# Shaping a minibinder for a DUF2185 domain-containing protein

The starting design is a helical minibinder of 79 residues that lays its second helix across a DUF2185 domain-containing protein from Pseudomonadota. All structures and binding outcomes here are computed rather than measured.

Target sequence: MSFPDNLSVITCRCVLEAKKPVLFVSHSGGDWQMYCDDANHDFEDEEAIKSELIVVHVAHLVAQDATLNDIADLPVDMGAERSQISGSWIRFENTDEV

Starting design: GLSKAEQVAAKLRQIKRIIKDSGVSDAVFILADYMLRRILRGKKDSIPQVRMLAERFIKSEYNKQRVIKLLDEIFAILN

The two are predicted to dock like this:
Amino acid sequence: MSFPDNLSVITCRCVLEAKKPVLFVSHSGGDWQMYCDDANHDFEDEEAIKSELIVVHVAHLVAQDATLNDIADLPVDMGAERSQISGSWIRFENTDEV
Amino acid sequence: GLSKAEQVAAKLRQIKRIIKDSGVSDAVFILADYMLRRILRGKKDSIPQVRMLAERFIKSEYNKQRVIKLLDEIFAILN
């Protein structure tokens, strides 16, 4: 199963620049978020945050790492994590309700 | 009563609600939500990151202190 080519996702700069793999994925509220799951992001001000969080077509990330297709069927309101790029995805329910 | 994990999850949902209701930008909220999810998965290094976001971006002193108190309670549960 694969993502639609034109699906937009939110990622961090380190993933976009292919410096770190996607280790955390969230499908929540119609949005997809895909991050390196590293706490080491720049949070000093809003401009730093905006430069860290980037919207791309998922096809760009899949071209970098086809293993993302393994969670293309992740239902809405679920997340997935793994410890390394070749590792198995562990799926979990999101805690978005308040 | 509630397990430690259930207590932490409930407090994280309260923090998320307070941050959402505090009128922060979409970028700040998305990052905060990501950090709260990291805490839920046991990544304690995101506790000080959410605290920093609350201190810097929540203008309401009342809401800021509510978030800080909840983070302190989570830290105490997780030790």

On the binder's helix 2, Leu31 and Met35 meet target Phe43, while Arg38 and Arg41 pair with acidic side chains. Helix 3 rests against the target between Ala39 and Ile49, and helix 1 reaches its tail. Each variant is made from, and compared with, the best design so far, called the working design.

## 1. Arg13 to His

What happens to binding if we change Arg13 to His? Very little, by prediction, so the working design stays. On helix 1, arginine lies against target Glu97. Histidine instead touches target Val98 and hydrogen-bonds to the backbone of target Asp96, apparently an even trade.

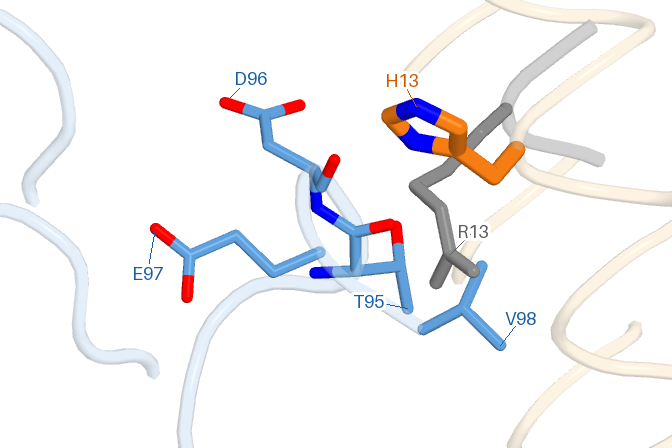
Arg13 to His, with the old side chain gray, the new one orange and target Thr95 through Val98 blue. Throughout, dashed lines are the polar contacts of just the one model drawn; the description keeps to bonds found in a majority of the models.

## 2. Met35 to Phe and Asp45 to Leu

How do Met35 to Phe and Asp45 to Leu affect binding strength? Predicted strength is about the same, and neither is kept. Phenylalanine exchanges methionine's contact with target Phe43 for target Asp38 and His41. On helix 3, leucine gives up aspartate's faint contact with target Ala39. The separate effects are unknown.

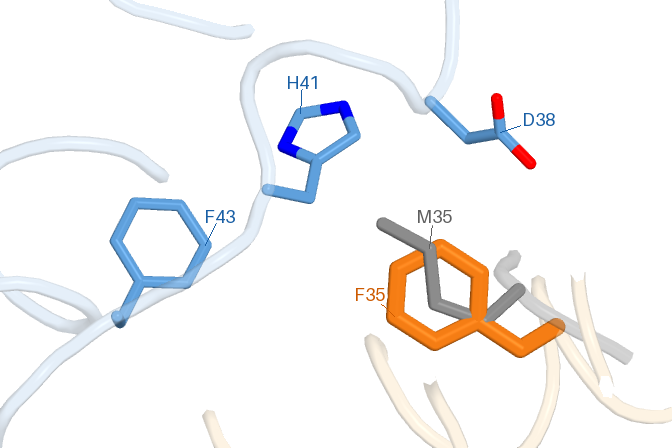
Met35 to Phe beside target Asp38, His41 and Phe43.

## 3. Val28 to Ile

Would you expect Val28 to Ile to loosen the binder's hold? No, the modelled hold is essentially unchanged, and valine stays. This helix 2 residue grazes target Glu46 and Ile49, and isoleucine grazes only the latter. The binder shifts, but the extra carbon seems to add no useful packing.

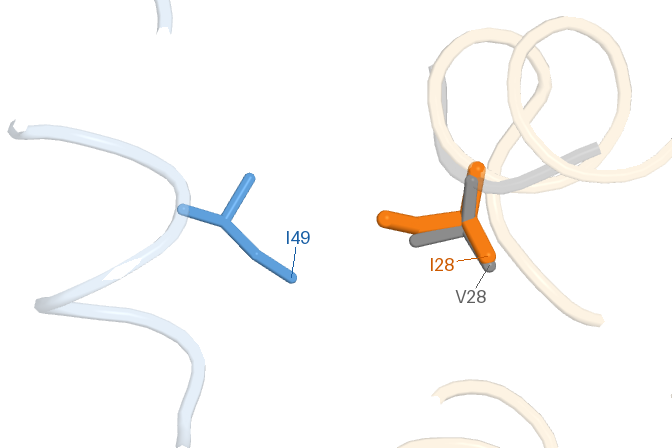
Val28 to Ile near target Ile49, with the old binder laid onto the new pose.

## 4. Gln49 to Val

Does the Gln49 to Val variant bind more tightly or more loosely? Far more tightly, by prediction, and it becomes the working design. On helix 3, glutamine touches target Ala39 and hydrogen-bonds to its backbone. Valine settles against target Phe43 instead, suggesting that nonpolar contact with this ring is worth more than the hydrogen bond.

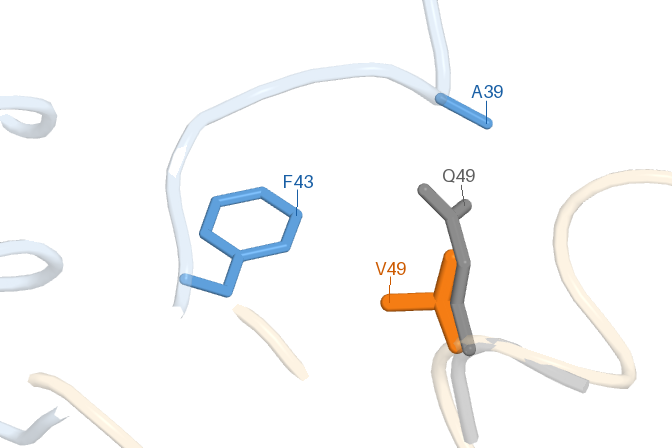
Gln49 to Val beside target Ala39 and Phe43.

## 5. Arg41 to Met and Leu53 to Lys

Does a variant with Arg41 to Met and Leu53 to Lys lose or gain affinity? It loses a great deal of predicted affinity and is set aside. Arg41 lies against target Phe24 and Phe92 and forms a salt bridge with target Glu81, while Leu53, on helix 3, skims target Ile49. The variant cannot be placed reliably, and either replacement could be responsible.

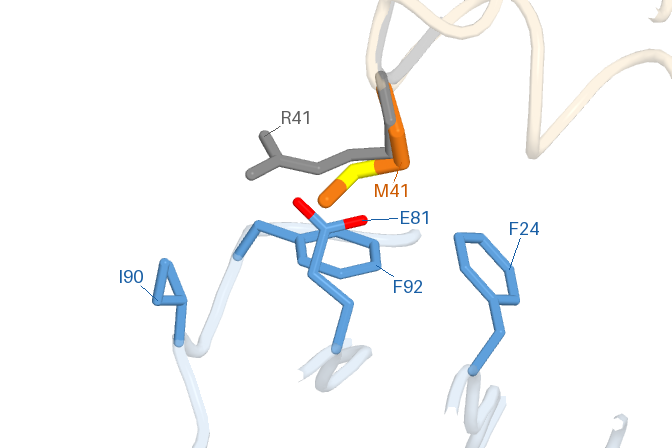
Arg41 to Met, laid onto the earlier pose, near target Phe24, Glu81 and Phe92.

## 6. Asp45 to Glu

What happens if we change the binder's Asp45 to Glu? Predicted binding gets weaker, so aspartate stays. In the working design it rests on target Ala39, which glutamate only brushes, and the binder's Arg38 also loses target Phe24. Since the charge is unchanged, the extra length probably fits poorly.

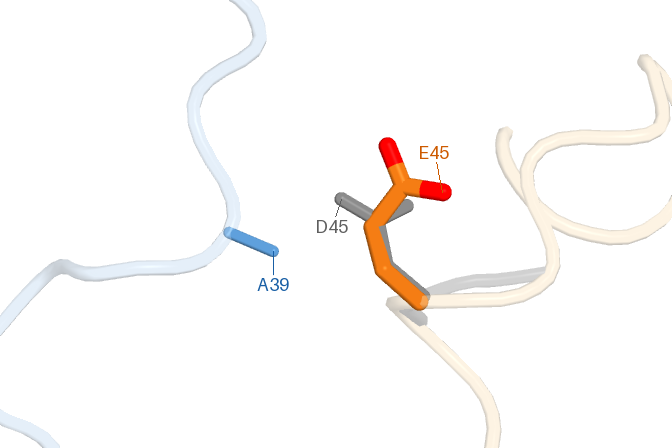
Asp45 to Glu beside target Ala39.

## 7. Phe57 to Leu

What is the impact of Phe57 to Leu on binding strength? Computed strength falls sharply, and phenylalanine stays. Its ring extends from helix 3 across target Asp45, Glu46 and Ile49, whereas leucine scarcely reaches the last two. The smaller side chain seems unable to cover this surface.

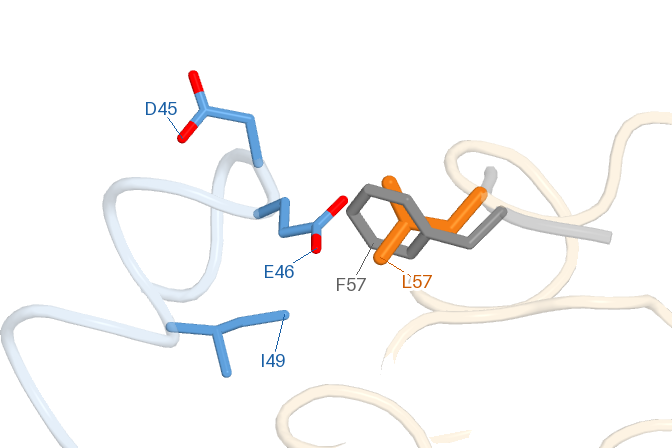
Phe57 to Leu beside target Asp45, Glu46 and Ile49.

## 8. Arg38 to Asp

Would you expect Arg38 to Asp to loosen the hold? Yes, the modelled hold loosens greatly, so arginine stays. It touches target Phe24 and grips target Asp37 through a salt bridge and a backbone hydrogen bond. With aspartate, no dependable arrangement emerges, plausibly because repulsion replaces attraction.

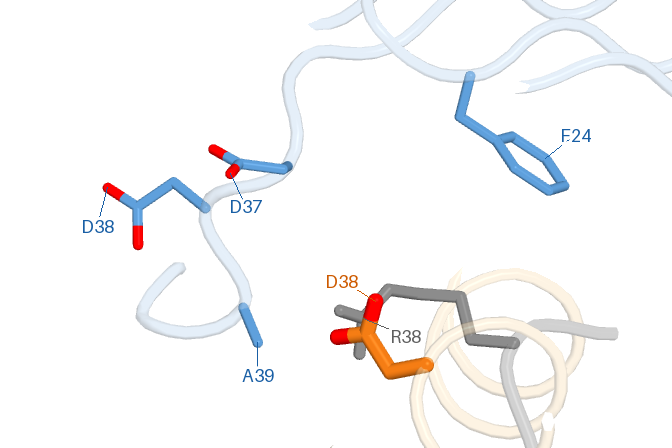
Arg38 to Asp near target Phe24, Asp37, Asp38 and Ala39.

## 9. Ile30 to Val and Arg41 to Pro

With Ile30 to Val and Arg41 to Pro, is binding tighter or looser? It is predicted to be far looser, and neither is kept. Ile30, on helix 2, meets target Ile10 and Leu53, and Arg41 pairs with target Glu81. The variant's position on the target is uncertain. Proline removes a charge and may distort the helix, though valine could contribute too.

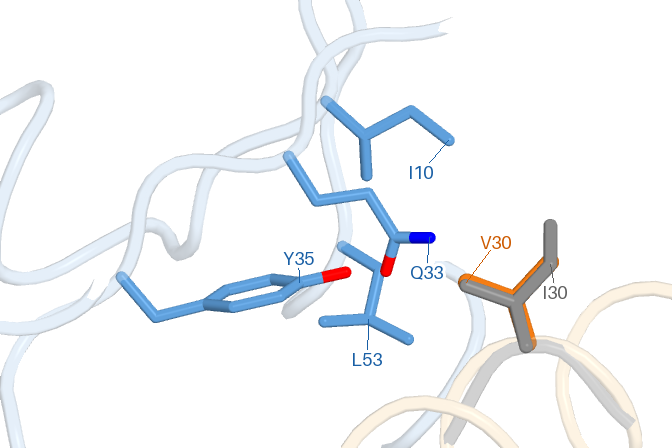
Ile30 to Val near target Ile10, Gln33, Tyr35 and Leu53.

## 10. Met35 to Arg

Does Met35 to Arg lose or gain affinity? Predicted affinity drops steeply, so methionine stays. In the working design it touches target Ala39. Arginine hydrogen-bonds to the backbone of target Asp38, but the binder's Tyr34 and Arg38 lose their bonds to the backbone of target Asp37. The new side chain may be unsettling its neighbours.

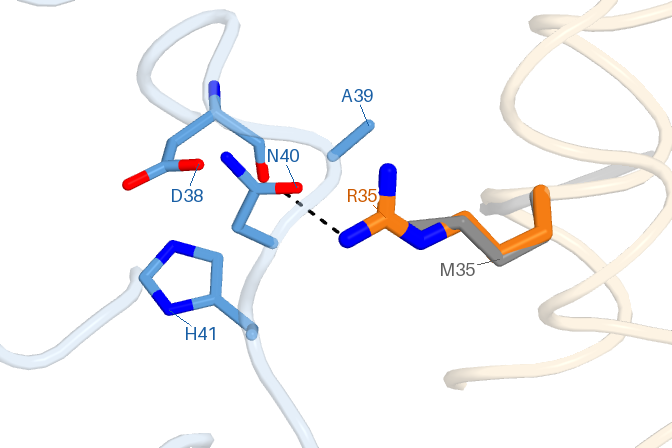
Met35 to Arg beside target Asp38 through His41.

## 11. Leu31 to Asp

What happens to binding if we go with Leu31 to Asp? It is predicted to get much weaker, and the variant is dropped. Leucine nestles against target Phe43 and Ile49, while aspartate yields no trustworthy complex. Burying a charge against these nonpolar residues is probably costly.

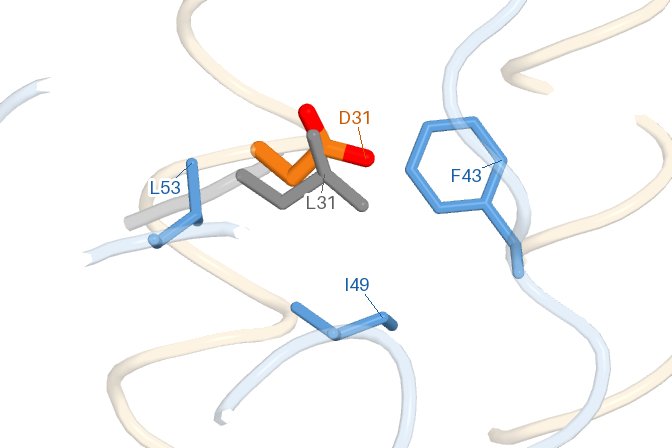
Leu31 to Asp near target Phe43, Ile49 and Leu53.

## 12. Ser46 to Pro

How does Ser46 to Pro affect binding strength? Computed strength decreases greatly, so serine stays. Its light contact with target Ala39 disappears, which hardly explains so large a loss. Proline may disturb helix 3 and its surroundings, since the binder's Tyr34 loses its bond to the backbone of target Asp37 and its Arg41 leaves target Phe24.

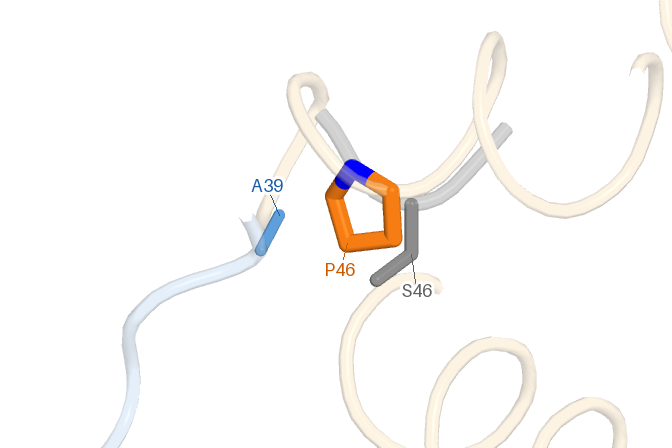
Ser46 to Pro near target Ala39.

## 13. Arg41 to Met

Would you expect Arg41 to Met alone to loosen the hold? Yes, the predicted hold loosens severely, and arginine stays. Methionine might lie against target Phe24 and Phe92, but it cannot form the salt bridge to target Glu81, and no convincing placement results. This replacement alone could account for variant 5.

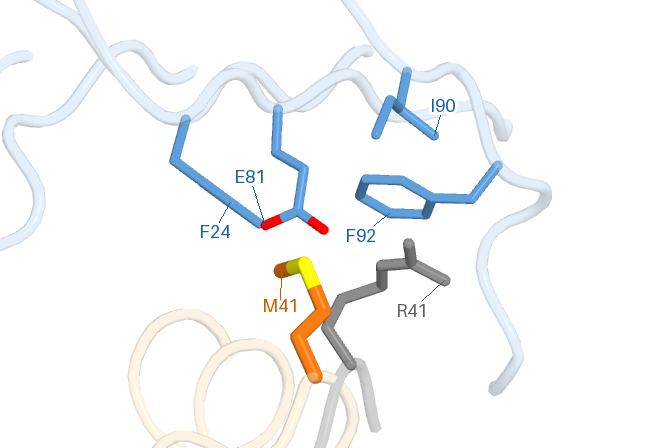
Arg41 to Met near target Phe24, Glu81, Ile90 and Phe92.

## 14. Arg41 to Trp

Does the Arg41 to Trp variant bind more tightly or more loosely? Much more loosely, by prediction, so it is set aside. Tryptophan might seem a good partner for target Phe24 and Phe92, yet the binder finds no reliable seat. Aromatic bulk apparently cannot stand in for arginine's charge and flexibility.

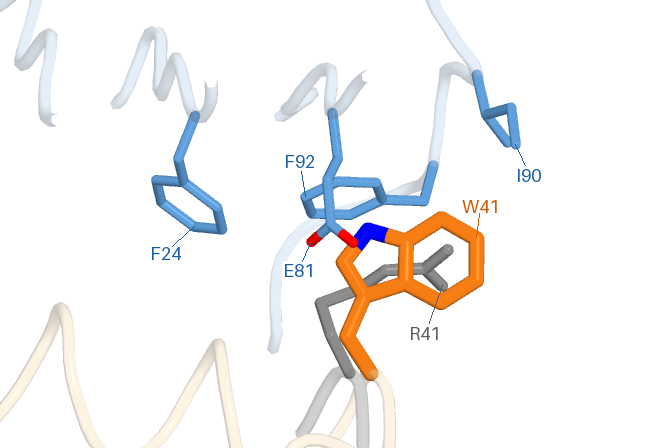
Arg41 to Trp near target Phe24, Glu81, Ile90 and Phe92.

## 15. Arg17 to Tyr and Arg41 to Ser

Is affinity lost or gained with Arg17 to Tyr and Arg41 to Ser? Much predicted affinity is lost, and neither is kept. On helix 1, tyrosine only grazes target Val98, where arginine rests. Serine retains target Phe92 but loses target Phe24 and Glu81. The other variants at position 41 make serine the likelier cause, without proving it.

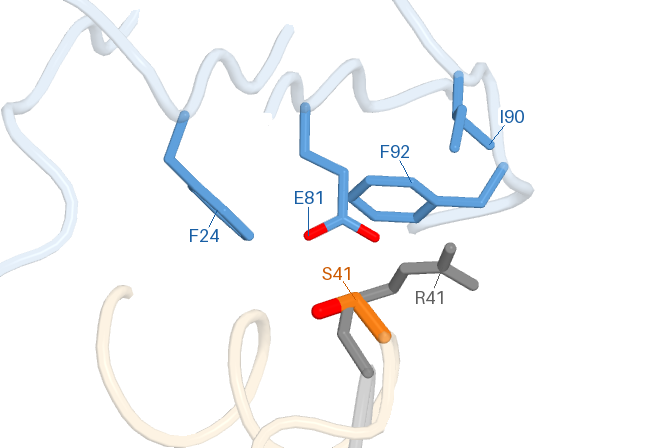
Arg41 to Ser near target Phe24, Glu81, Ile90 and Phe92.

## 16. Ile30 to Thr and Leu40 to Ala

What happens if we combine Ile30 to Thr with Leu40 to Ala? Predicted binding improves, and both helix 2 replacements enter the working design. Threonine keeps isoleucine's contact with target Ile10 but releases target Leu53, which the binder's Leu31 and Tyr34 take up. Alanine brushes target Thr95, whereas Leu40 has no lasting target contact. The binder's Asp33 also gains a hydrogen bond to target Gln33. The helix may sit better, but neither replacement can be credited alone.

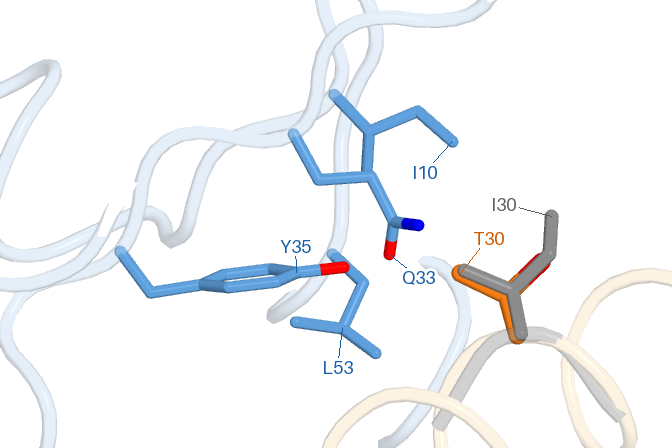
Ile30 to Thr near target Ile10, Gln33, Tyr35 and Leu53.

## 17. Arg41 to Pro

What is the impact of Arg41 to Pro by itself? Computed binding strength falls sharply, so arginine stays. Here it forms salt bridges with target Asp37 and Glu81 while touching target Phe24 and Phe92. Proline leaves the complex poorly defined, probably through lost charge and reach, and perhaps helix strain.

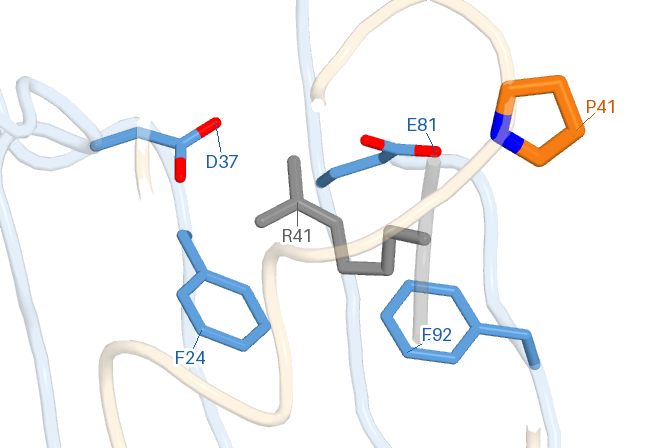
Arg41 to Pro, laid onto the earlier pose, near target Phe24, Asp37, Glu81 and Phe92.

## 18. Leu31 to Ala

Would you expect Leu31 to Ala to loosen the hold? No, it tightens the modelled hold and is carried forward. Alanine gives up target Leu53 but still meets target Phe43 and Ile49. Nearby, the binder's Tyr34 trades target Phe24 for a hydrogen bond to target His41, and its Met35 reaches target Phe43. A smaller side chain that remains nonpolar may let these neighbours settle more closely.

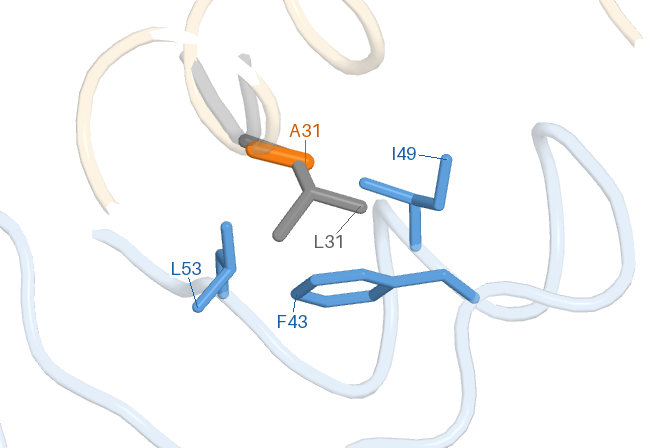
Leu31 to Ala near target Phe43, Ile49 and Leu53.

## What this target wants from a binder

The best design is variant 18, which carries Ile30 to Thr, Leu31 to Ala, Leu40 to Ala and Gln49 to Val. It is predicted to bind far better than the starting design, and its interface is modelled with confidence.

Final design: GLSKAEQVAAKLRQIKRIIKDSGVSDAVFTAADYMLRRIARGKKDSIPVVRMLAERFIKSEYNKQRVIKLLDEIFAILN

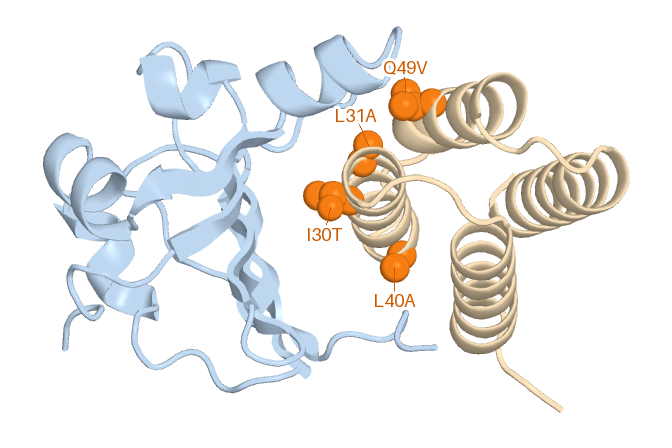
The whole final complex, with the target pale blue, the binder pale orange and side chains that differ from the start as orange spheres.

On helix 2, the predictions favor arginine at positions 38 and 41, where long, positive side chains can lie against target Phe24 while pairing with target Asp37 and Glu81. Every variant that replaces either fares far worse. The binder's Tyr34 and Arg37 also make extensive contacts, though no variant tests them.

Around target Phe43, the predictions favor compact nonpolar side chains, with alanine at binder position 31 and valine at 49. Position 57 prefers phenylalanine's broad ring to leucine, and position 35 does well with methionine. Threonine at 30 and alanine at 40 are supported only as a pair, while positions 13 and 28 tolerate the replacements tried.

The predictions argue against aspartate at binder positions 31 and 38, arginine at 35, glutamate at 45 and proline at 41 or 46. Overall, they favor a binder that meets the target's acidic residues with well-placed arginines and covers its nonpolar patch with side chains sized to fit.